Nanobody designs against a halobacterial UspA domain-containing protein

A phenylalanine is the lone aromatic residue in an acid-rich site on the target, a UspA domain-containing protein from Halobacteria. All structures and binding outcomes here are computed, not measured.

Target: MSEIVFAIDDDEERVGRQVRTVAADLPMRTDDLSVTVLHVFSDNPTGASITQFQTARFAEEELEAAGIDVELVGRGGDPSTEIVGYADEAGADLICLAGRKRSPTGKALFGSVTQDIILTTELPVLIAGDERT

Starting nanobody: QVQLVESGGGLVQAGGSLRLSCAASGRTFGIYKAGWFRQAPGKEREFVAVVWWDSGSTDYAHSVKGRFTISRDNAKNTVYLQMNSLKPEDTAVYYCAVSILVTPLILRRYWGQGTQVTVSS

Folding the sequences together gives this model.
Amino acid sequence: MSEIVFAIDDDEERVGRQVRTVAADLPMRTDDLSVTVLHVFSDNPTGASITQFQTARFAEEELEAAGIDVELVGRGGDPSTEIVGYADEAGADLICLAGRKRSPTGKALFGSVTQDIILTTELPVLIAGDERT
Amino acid sequence: QVQLVESGGGLVQAGGSLRLSCAASGRTFGIYKAGWFRQAPGKEREFVAVVWWDSGSTDYAHSVKGRFTISRDNAKNTVYLQMNSLKPEDTAVYYCAVSILVTPLILRRYWGQGTQVTVSS
Repeated sequence: MSEIVFAIDDDEERVGRQVRTVAADLPMRTDDLSVTVLHVFSDNPTGASITQFQTARFAEEELEAAGIDVELVGRGGDPSTEIVGYADEAGADLICLAGRKRSPTGKALFGSVTQDIILTTELPVLIAGDERT
Repeated sequence: QVQLVESGGGLVQAGGSLRLSCAASGRTFGIYKAGWFRQAPGKEREFVAVVWWDSGSTDYAHSVKGRFTISRDNAKNTVYLQMNSLKPEDTAVYYCAVSILVTPLILRRYWGQGTQVTVSS
């Protein structure tokens, strides 16, 4: 059973691309996958709830509709530290990150959290595809 | 803390039906979703079906869509799996699972002991 950690933000389009990457684009059977949808609340997490975080619910519903087992996890703290730490603690096989955002000039850039994760984790990292033109 | 007890498994001929039940007891406050998984000999455990506790919405593994129906009874803390048109490849130990929101940030999944379903040709 392959365990994938989906590190998500609040942007539904980017999270949607993560879902498509795993549910449709990977050459794996969906019933062989288990996905943990992880969001790190980096601001004050008081009052935060993972089950009320809309993009987490969106990812869960889409992945479950594709026949993929899903758990939701919320963490508080520094995003890159918590994502790598959680993936290690859970014994994950893979971290899936959101694709790059397209700037007004058309360049696609990685944010600092993505760069930090790539440089610190020993796990394979899957970057969701960018928006197609 | 939370106990899940499955029942309703057994031996059935291909084309037959079974109904599984899973009763949750103990600290059942905060159930978020419940589901069924199965594990055939020599295979990894695989997802079968899920029901969201509040809305009653459901989803299914592709291999069981149209044949299996998951449902739940909130008042009894019980989840069901109606299995119709059973095939030999449905033979497995079936496990109930319940995810409970133990803190606003943490869902914990609890598992039953499993019930055997055997489908003969």

Numbering is sequential along each chain. At the start, the binder's CDR3 lies along the target strand from Asp69 to Gly74, with binder Leu105 reaching target Phe41. Binder Tyr32, Lys33 and Trp52 face the target helix bearing Glu60 and Glu64. Every swap is made in the binder, on the current lead, initially this starting sequence.

Design 1. For leucine 101 to valine, proline 104 to aspartate and leucine 105 to arginine, all in CDR3, predicted binding is much lower. In the current lead, Leu101 grazes target Thr51, Pro104 makes a backbone hydrogen bond with target Ile50, and Leu105 rests on target Phe41, Ala48 and Gly74. The variant has no reliable pose. Charges probably suit this nonpolar patch poorly, though no swap is isolated.

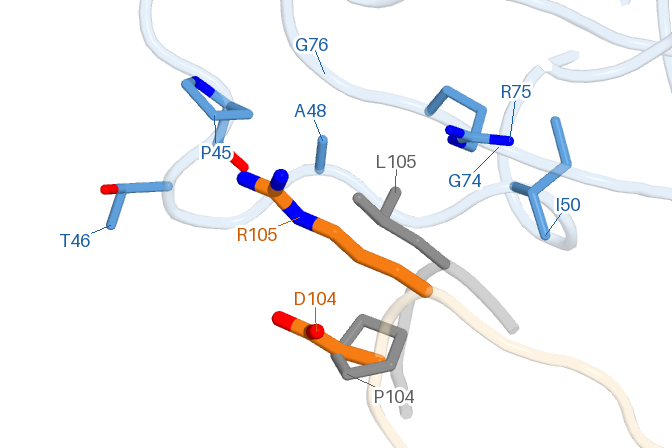
Leucine 105 to arginine and proline 104 to aspartate, overlaid on the earlier pose near target Pro45, Ile50 and Gly74, with old side chains gray, new ones orange and target residues blue. Dashes in these pictures mark polar contacts in a single prediction; some don't hold up in repeat predictions, and the text doesn't count them.

Design 2. Phenylalanine 29 to serine and glycine 30 to asparagine in CDR1, with tryptophan 52 to phenylalanine in CDR2, give a large predicted affinity gain over the current lead. Binder positions 29 and 30 make no stable contact before or after. Trp52 hydrogen-bonds to target Glu60 and lies against Glu64, whereas Phe52 only brushes target Glu61. The pose shifts: binder Tyr32 leaves target Glu60 and Leu72, while in the framework Phe37 meets target Glu64 and Gly67, and Gln39 hydrogen-bonds to target Asp31. Losing the bulky indole may permit this reseating, but no single swap can be credited. All three carry forward.

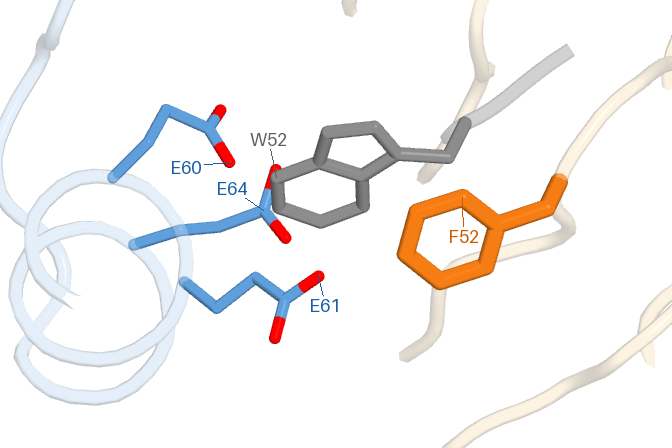
Tryptophan 52 to phenylalanine, beside target Glu60, Glu61 and Glu64.

Design 3. With leucine 107 to phenylalanine, the modelled complex seems far more loosely bound. This CDR3 leucine sits against target Thr51 and Leu72 and pairs its backbone with Leu72. The variant cannot be placed confidently, perhaps because a rigid ring crowds that pairing.

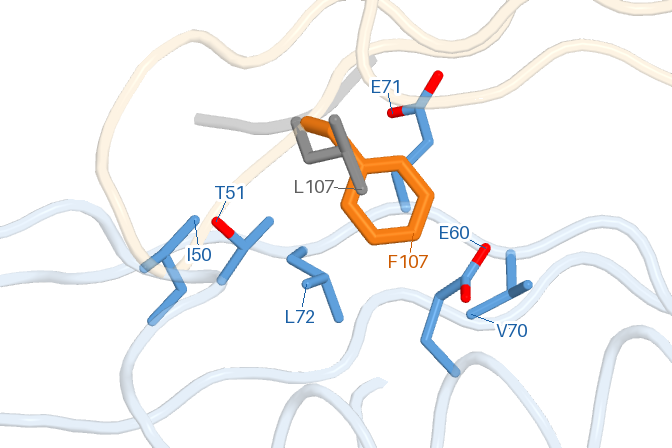
Leucine 107 to phenylalanine, overlaid on the earlier pose near target Thr51 and Leu72.

Design 4. Tyrosine 32 to phenylalanine, proline 104 to glycine and leucine 105 to tyrosine, set against the current lead, leave the lead far ahead in predicted binding. Tyr32 touches target Thr51, while Pro104 and Leu105 form backbone hydrogen bonds with target Ile50 and Gly74. No dependable pose emerges. Glycine could loosen the loop and tyrosine could crowd it, but their effects are not separable here.

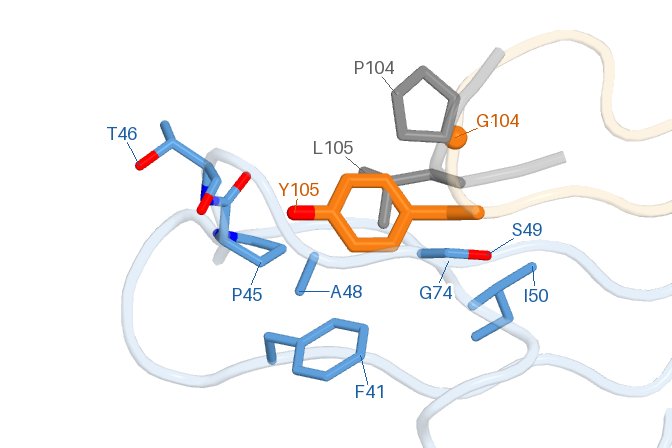
Leucine 105 to tyrosine and proline 104 to glycine, overlaid on the earlier pose near target Phe41, Ile50 and Gly74.

Design 5. Introduced alone, tyrosine 32 to leucine is a major setback for predicted binding. The CDR1 ring lies on target Thr51, and with leucine the placement becomes uncertain. Hydrophobic character alone appears insufficient, so the ring's shape or its hydroxyl may matter.

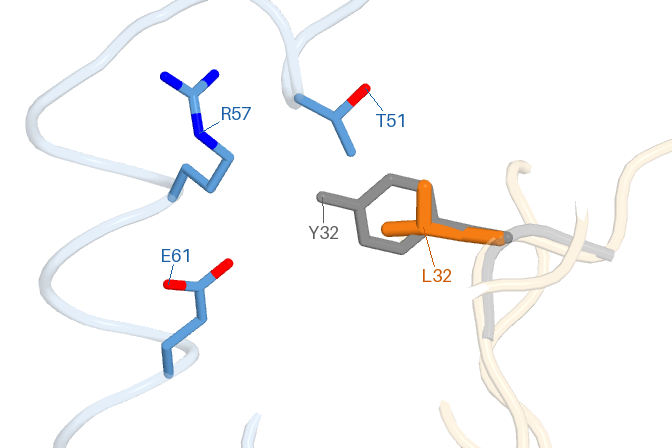
Tyrosine 32 to leucine, overlaid on the earlier pose near target Thr51 and Arg57.

Design 6. The predicted effect of lysine 33 to phenylalanine, leucine 105 to threonine and leucine 107 to glycine is strongly negative. Lys33, in CDR1, forms salt bridges with target Glu60 and Glu64, and the leucines cover target Pro45, Gly74, Thr51 and Leu72. Removing both a complementary charge and nonpolar bulk plausibly explains the lack of a reliable pose.

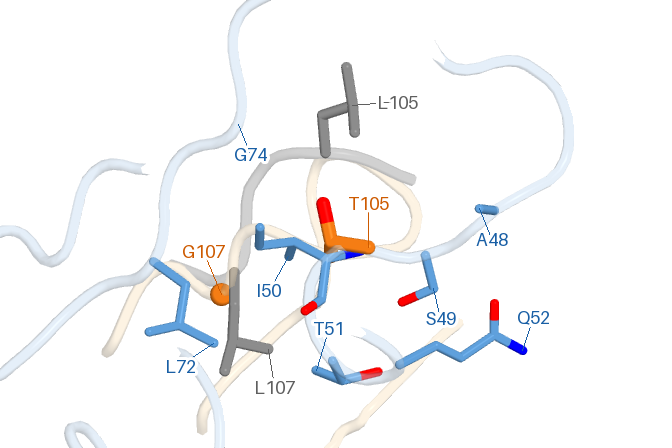
Leucine 105 to threonine and leucine 107 to glycine, overlaid on the earlier pose near target Thr51, Leu72 and Gly74.

Design 7. For arginine 108 to phenylalanine, computed binding is much lower. This CDR3 arginine lies against target Glu71 and forms a salt bridge with it. A neutral ring cannot replace that charge pairing, which may be why no convincing pose remains.

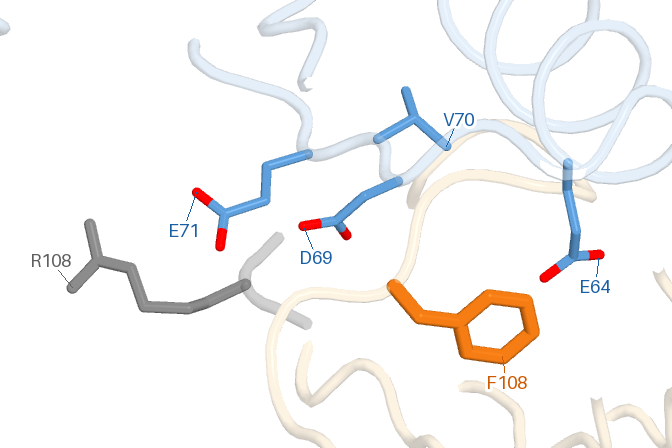
Arginine 108 to phenylalanine, overlaid on the earlier pose near target Asp69 and Glu71.

Design 8. Tyrosine 32 to arginine brings a steep decline in predicted affinity from the current lead, and the pose is unresolved. A positive charge might seem suited to an acidic target, but the tyrosine's partner is the neutral target Thr51. A flexible, charged chain probably covers it less well.

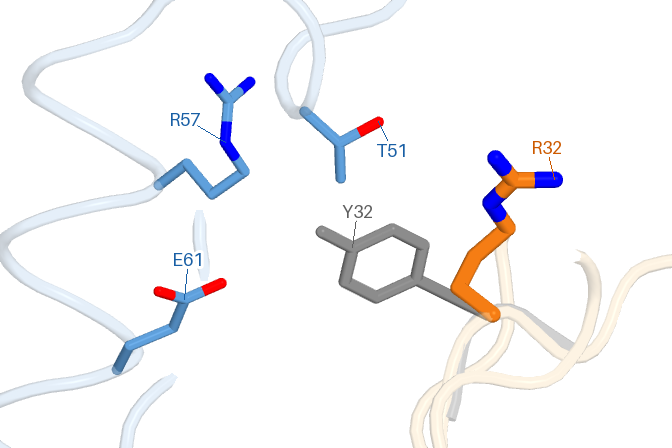
Tyrosine 32 to arginine, overlaid on the earlier pose near target Thr51, Arg57 and Glu61.

Design 9. With leucine 107 to serine, the predicted complex seems much more loosely bound and has no trustworthy pose. Serine is small and polar, so it likely gives up leucine's nonpolar contact with target Thr51 and Leu72.

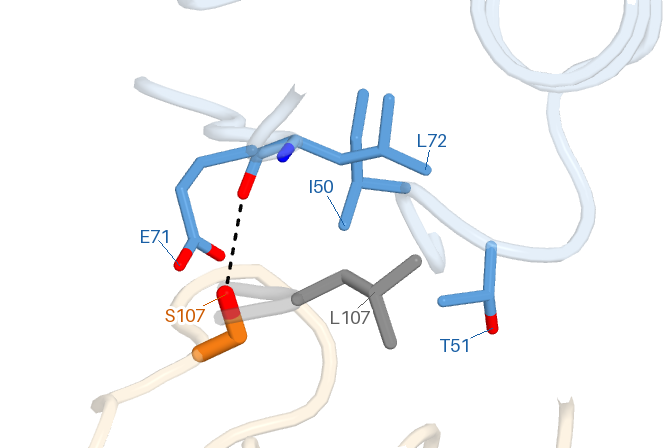
Leucine 107 to serine, beside target Thr51 and Leu72.

Design 10. Between leucine 107 to glutamine and the current lead, predicted binding heavily favors the lead. The variant's placement is uncertain. Glutamine is close to leucine in size, suggesting that its polar amide is what fits badly beside target Leu72.

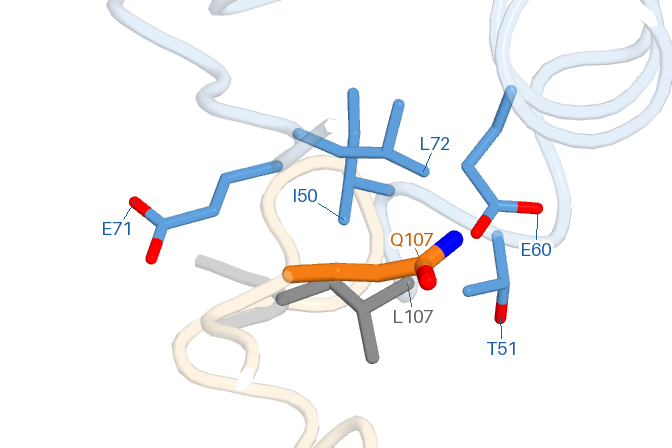
Leucine 107 to glutamine, overlaid on the earlier pose near target Thr51, Glu71 and Leu72.

Design 11. Leucine 107 to tryptophan is a severe setback for modelled binding, and no firm pose is found. As with phenylalanine, the aromatic side chain may be too large for the space leucine occupies against target Thr51 and Leu72.

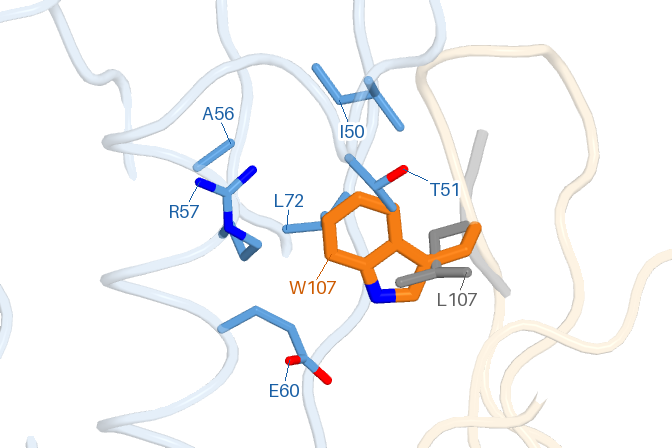
Leucine 107 to tryptophan, overlaid on the earlier pose near target Thr51, Glu60 and Leu72.

Design 12. The effect of leucine 107 to valine on predicted binding is positive. Valine keeps the backbone hydrogen bond and packing with target Leu72 but releases Thr51. Binder Tyr32 regains its hydrogen bond to target Glu60. Meanwhile binder Phe47 loses its packing on target Glu64, Arg108 its packing on target Glu71, and Arg109 its salt bridge to target Glu60. Compact, nonpolar and beta-branched, valine favors an extended backbone and may therefore pair better with the target strand. This becomes the current lead.

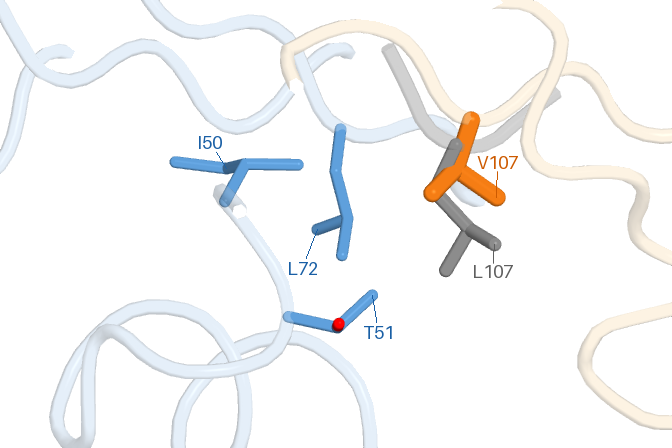
Leucine 107 to valine, beside target Ile50, Thr51 and Leu72.

Design 13. For tyrosine 32 to lysine, alanine 34 to serine and valine 107 to leucine, predicted binding is far lower, with no reliable pose. The variant loses the tyrosine that touches target Thr51 and Glu60, and undoes the valine against target Leu72. Binder Ala34 has no stable target contact. Since leucine 107 held a pose earlier, the CDR1 swaps probably contribute.

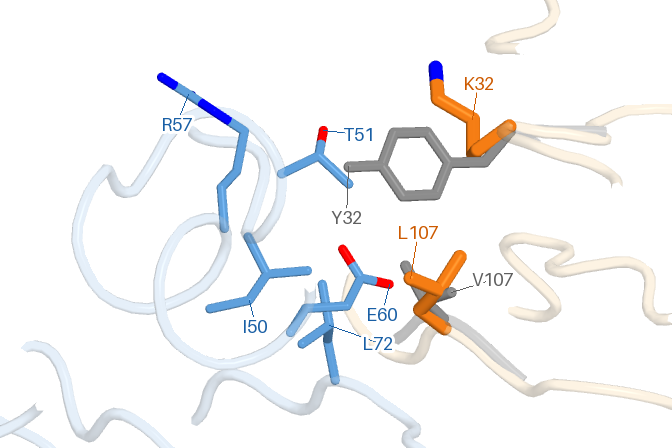
Valine 107 to leucine and tyrosine 32 to lysine, overlaid on the earlier pose near target Thr51, Glu60 and Leu72.

Design 14. Arginine 108 to isoleucine produces a sharp fall in predicted affinity, and the placement is doubtful. Isoleucine shares valine's strand preference but cannot form arginine's salt bridge with target Glu71. Together with the phenylalanine result, this points to a need for charge.

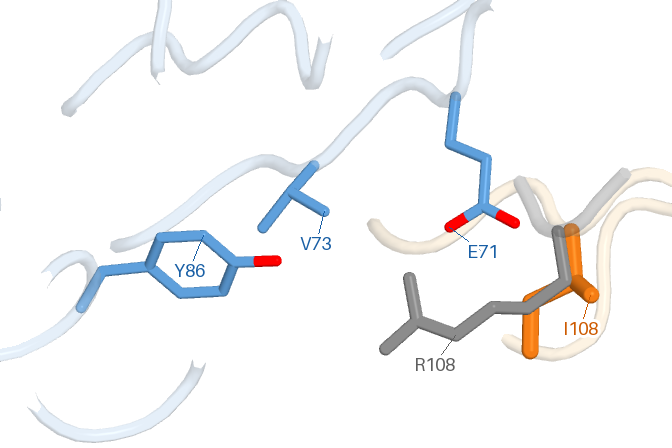
Arginine 108 to isoleucine, beside target Glu71, Val73 and Tyr86.

Design 15. With tyrosine 32 to glutamine, leucine 101 to glycine and arginine 108 to tyrosine, the modelled complex seems far looser and lacks a settled pose. Leu101 only skims target Ser49, Ile50 and Thr51. Losing the ring on target Thr51 and the salt bridge to target Glu71 is a likelier cause, though the swaps are confounded.

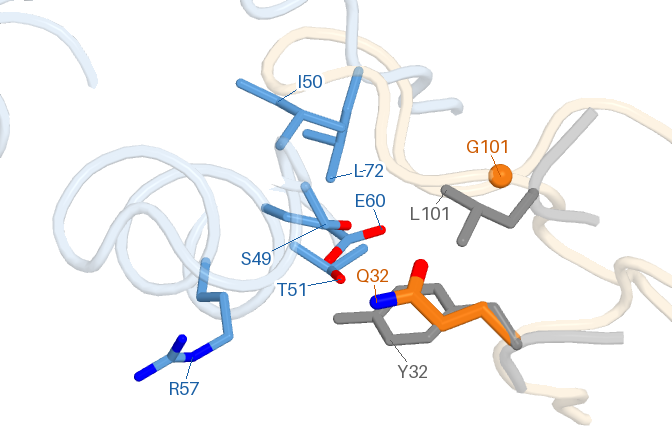
Tyrosine 32 to glutamine and leucine 101 to glycine, overlaid on the earlier pose near target Ser49, Thr51 and Glu60.

Design 16. Tyrosine 32 to alanine, leucine 105 to methionine and valine 107 to phenylalanine leave a wide predicted binding advantage to the current lead. No credible pose results. Alanine removes the side chain serving target Thr51 and Glu60, and phenylalanine again puts bulk beside target Leu72. Methionine's fit against target Pro45 and Gly74 therefore cannot be judged.

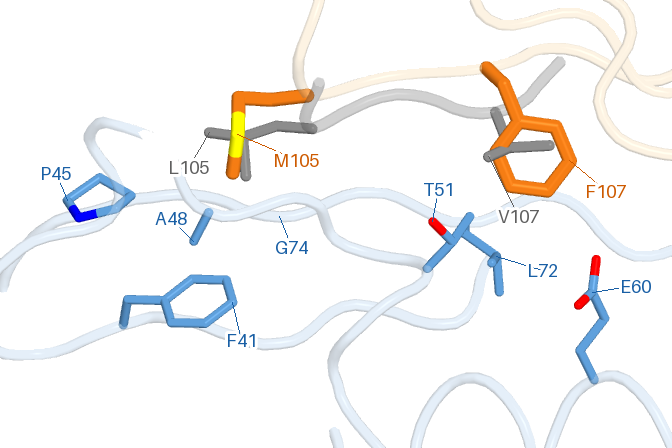
Leucine 105 to methionine and valine 107 to phenylalanine, overlaid on the earlier pose near target Phe41, Pro45 and Leu72.

Design 17. Introduced by itself, leucine 105 to tyrosine is a large setback for predicted binding. Tyrosine keeps the packing and backbone hydrogen bond with target Gly74, and trades target Pro45 for Phe41. These reasonable-looking contacts do not explain the size of the loss.

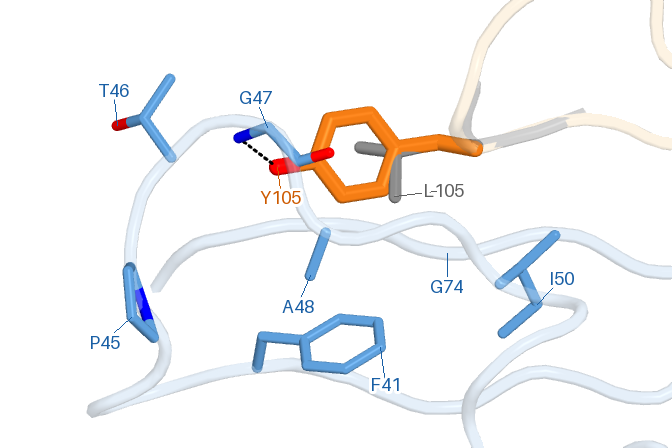
Leucine 105 to tyrosine, beside target Phe41, Pro45 and Gly74.

Design 18. The predicted effect of phenylalanine 52 to methionine is neutral. The faint contact with target Glu61 disappears, binder Phe47 gains target Glu64, and binder Leu105 loses target Pro45. Position 52 seems peripheral in this pose, and the current lead keeps phenylalanine.

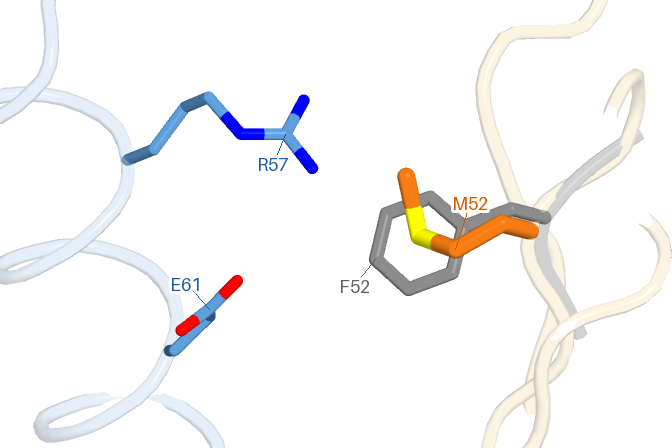
Phenylalanine 52 to methionine, beside target Arg57 and Glu61.

The best overall is design 12, carrying Ser29, Asn30, Phe52 and Val107. It has a confidently modelled interface and far better predicted binding than the start.

Final nanobody: QVQLVESGGGLVQAGGSLRLSCAASGRTSNIYKAGWFRQAPGKEREFVAVVFWDSGSTDYAHSVKGRFTISRDNAKNTVYLQMNSLKPEDTAVYYCAVSILVTPLIVRRYWGQGTQVTVSS

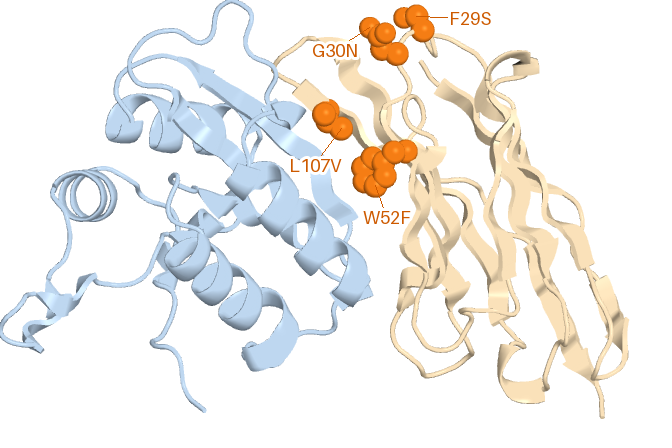
The whole final complex, with the target pale blue, the binder pale orange and side chains that differ from the start as orange spheres.

The predictions favor a binder whose CDR3 backbone pairs with target Ile50, Leu72 and Gly74 through Pro104, Val107 and Leu105, respectively. Binder position 107 wants a compact aliphatic side chain, valine over leucine, and neither an aromatic nor a polar one. At 105, leucine is preferred to tyrosine. At 32, tyrosine covers target Thr51 and hydrogen-bonds to target Glu60, and leucine or arginine is a poor substitute.

The target's acids appear to want positive partners: binder Arg108 for Glu71, Lys33 for Glu60 and Glu64, and Arg109 for Glu64. Only Arg108 is tested alone, and hydrophobic replacements there are best avoided. Position 52 accepts phenylalanine or methionine. The binder's framework, unvaried here, completes the modelled interface, with Gln39 on target Asp31, Phe37 and Arg45 on target Gly67, and Trp111 on target Asp69.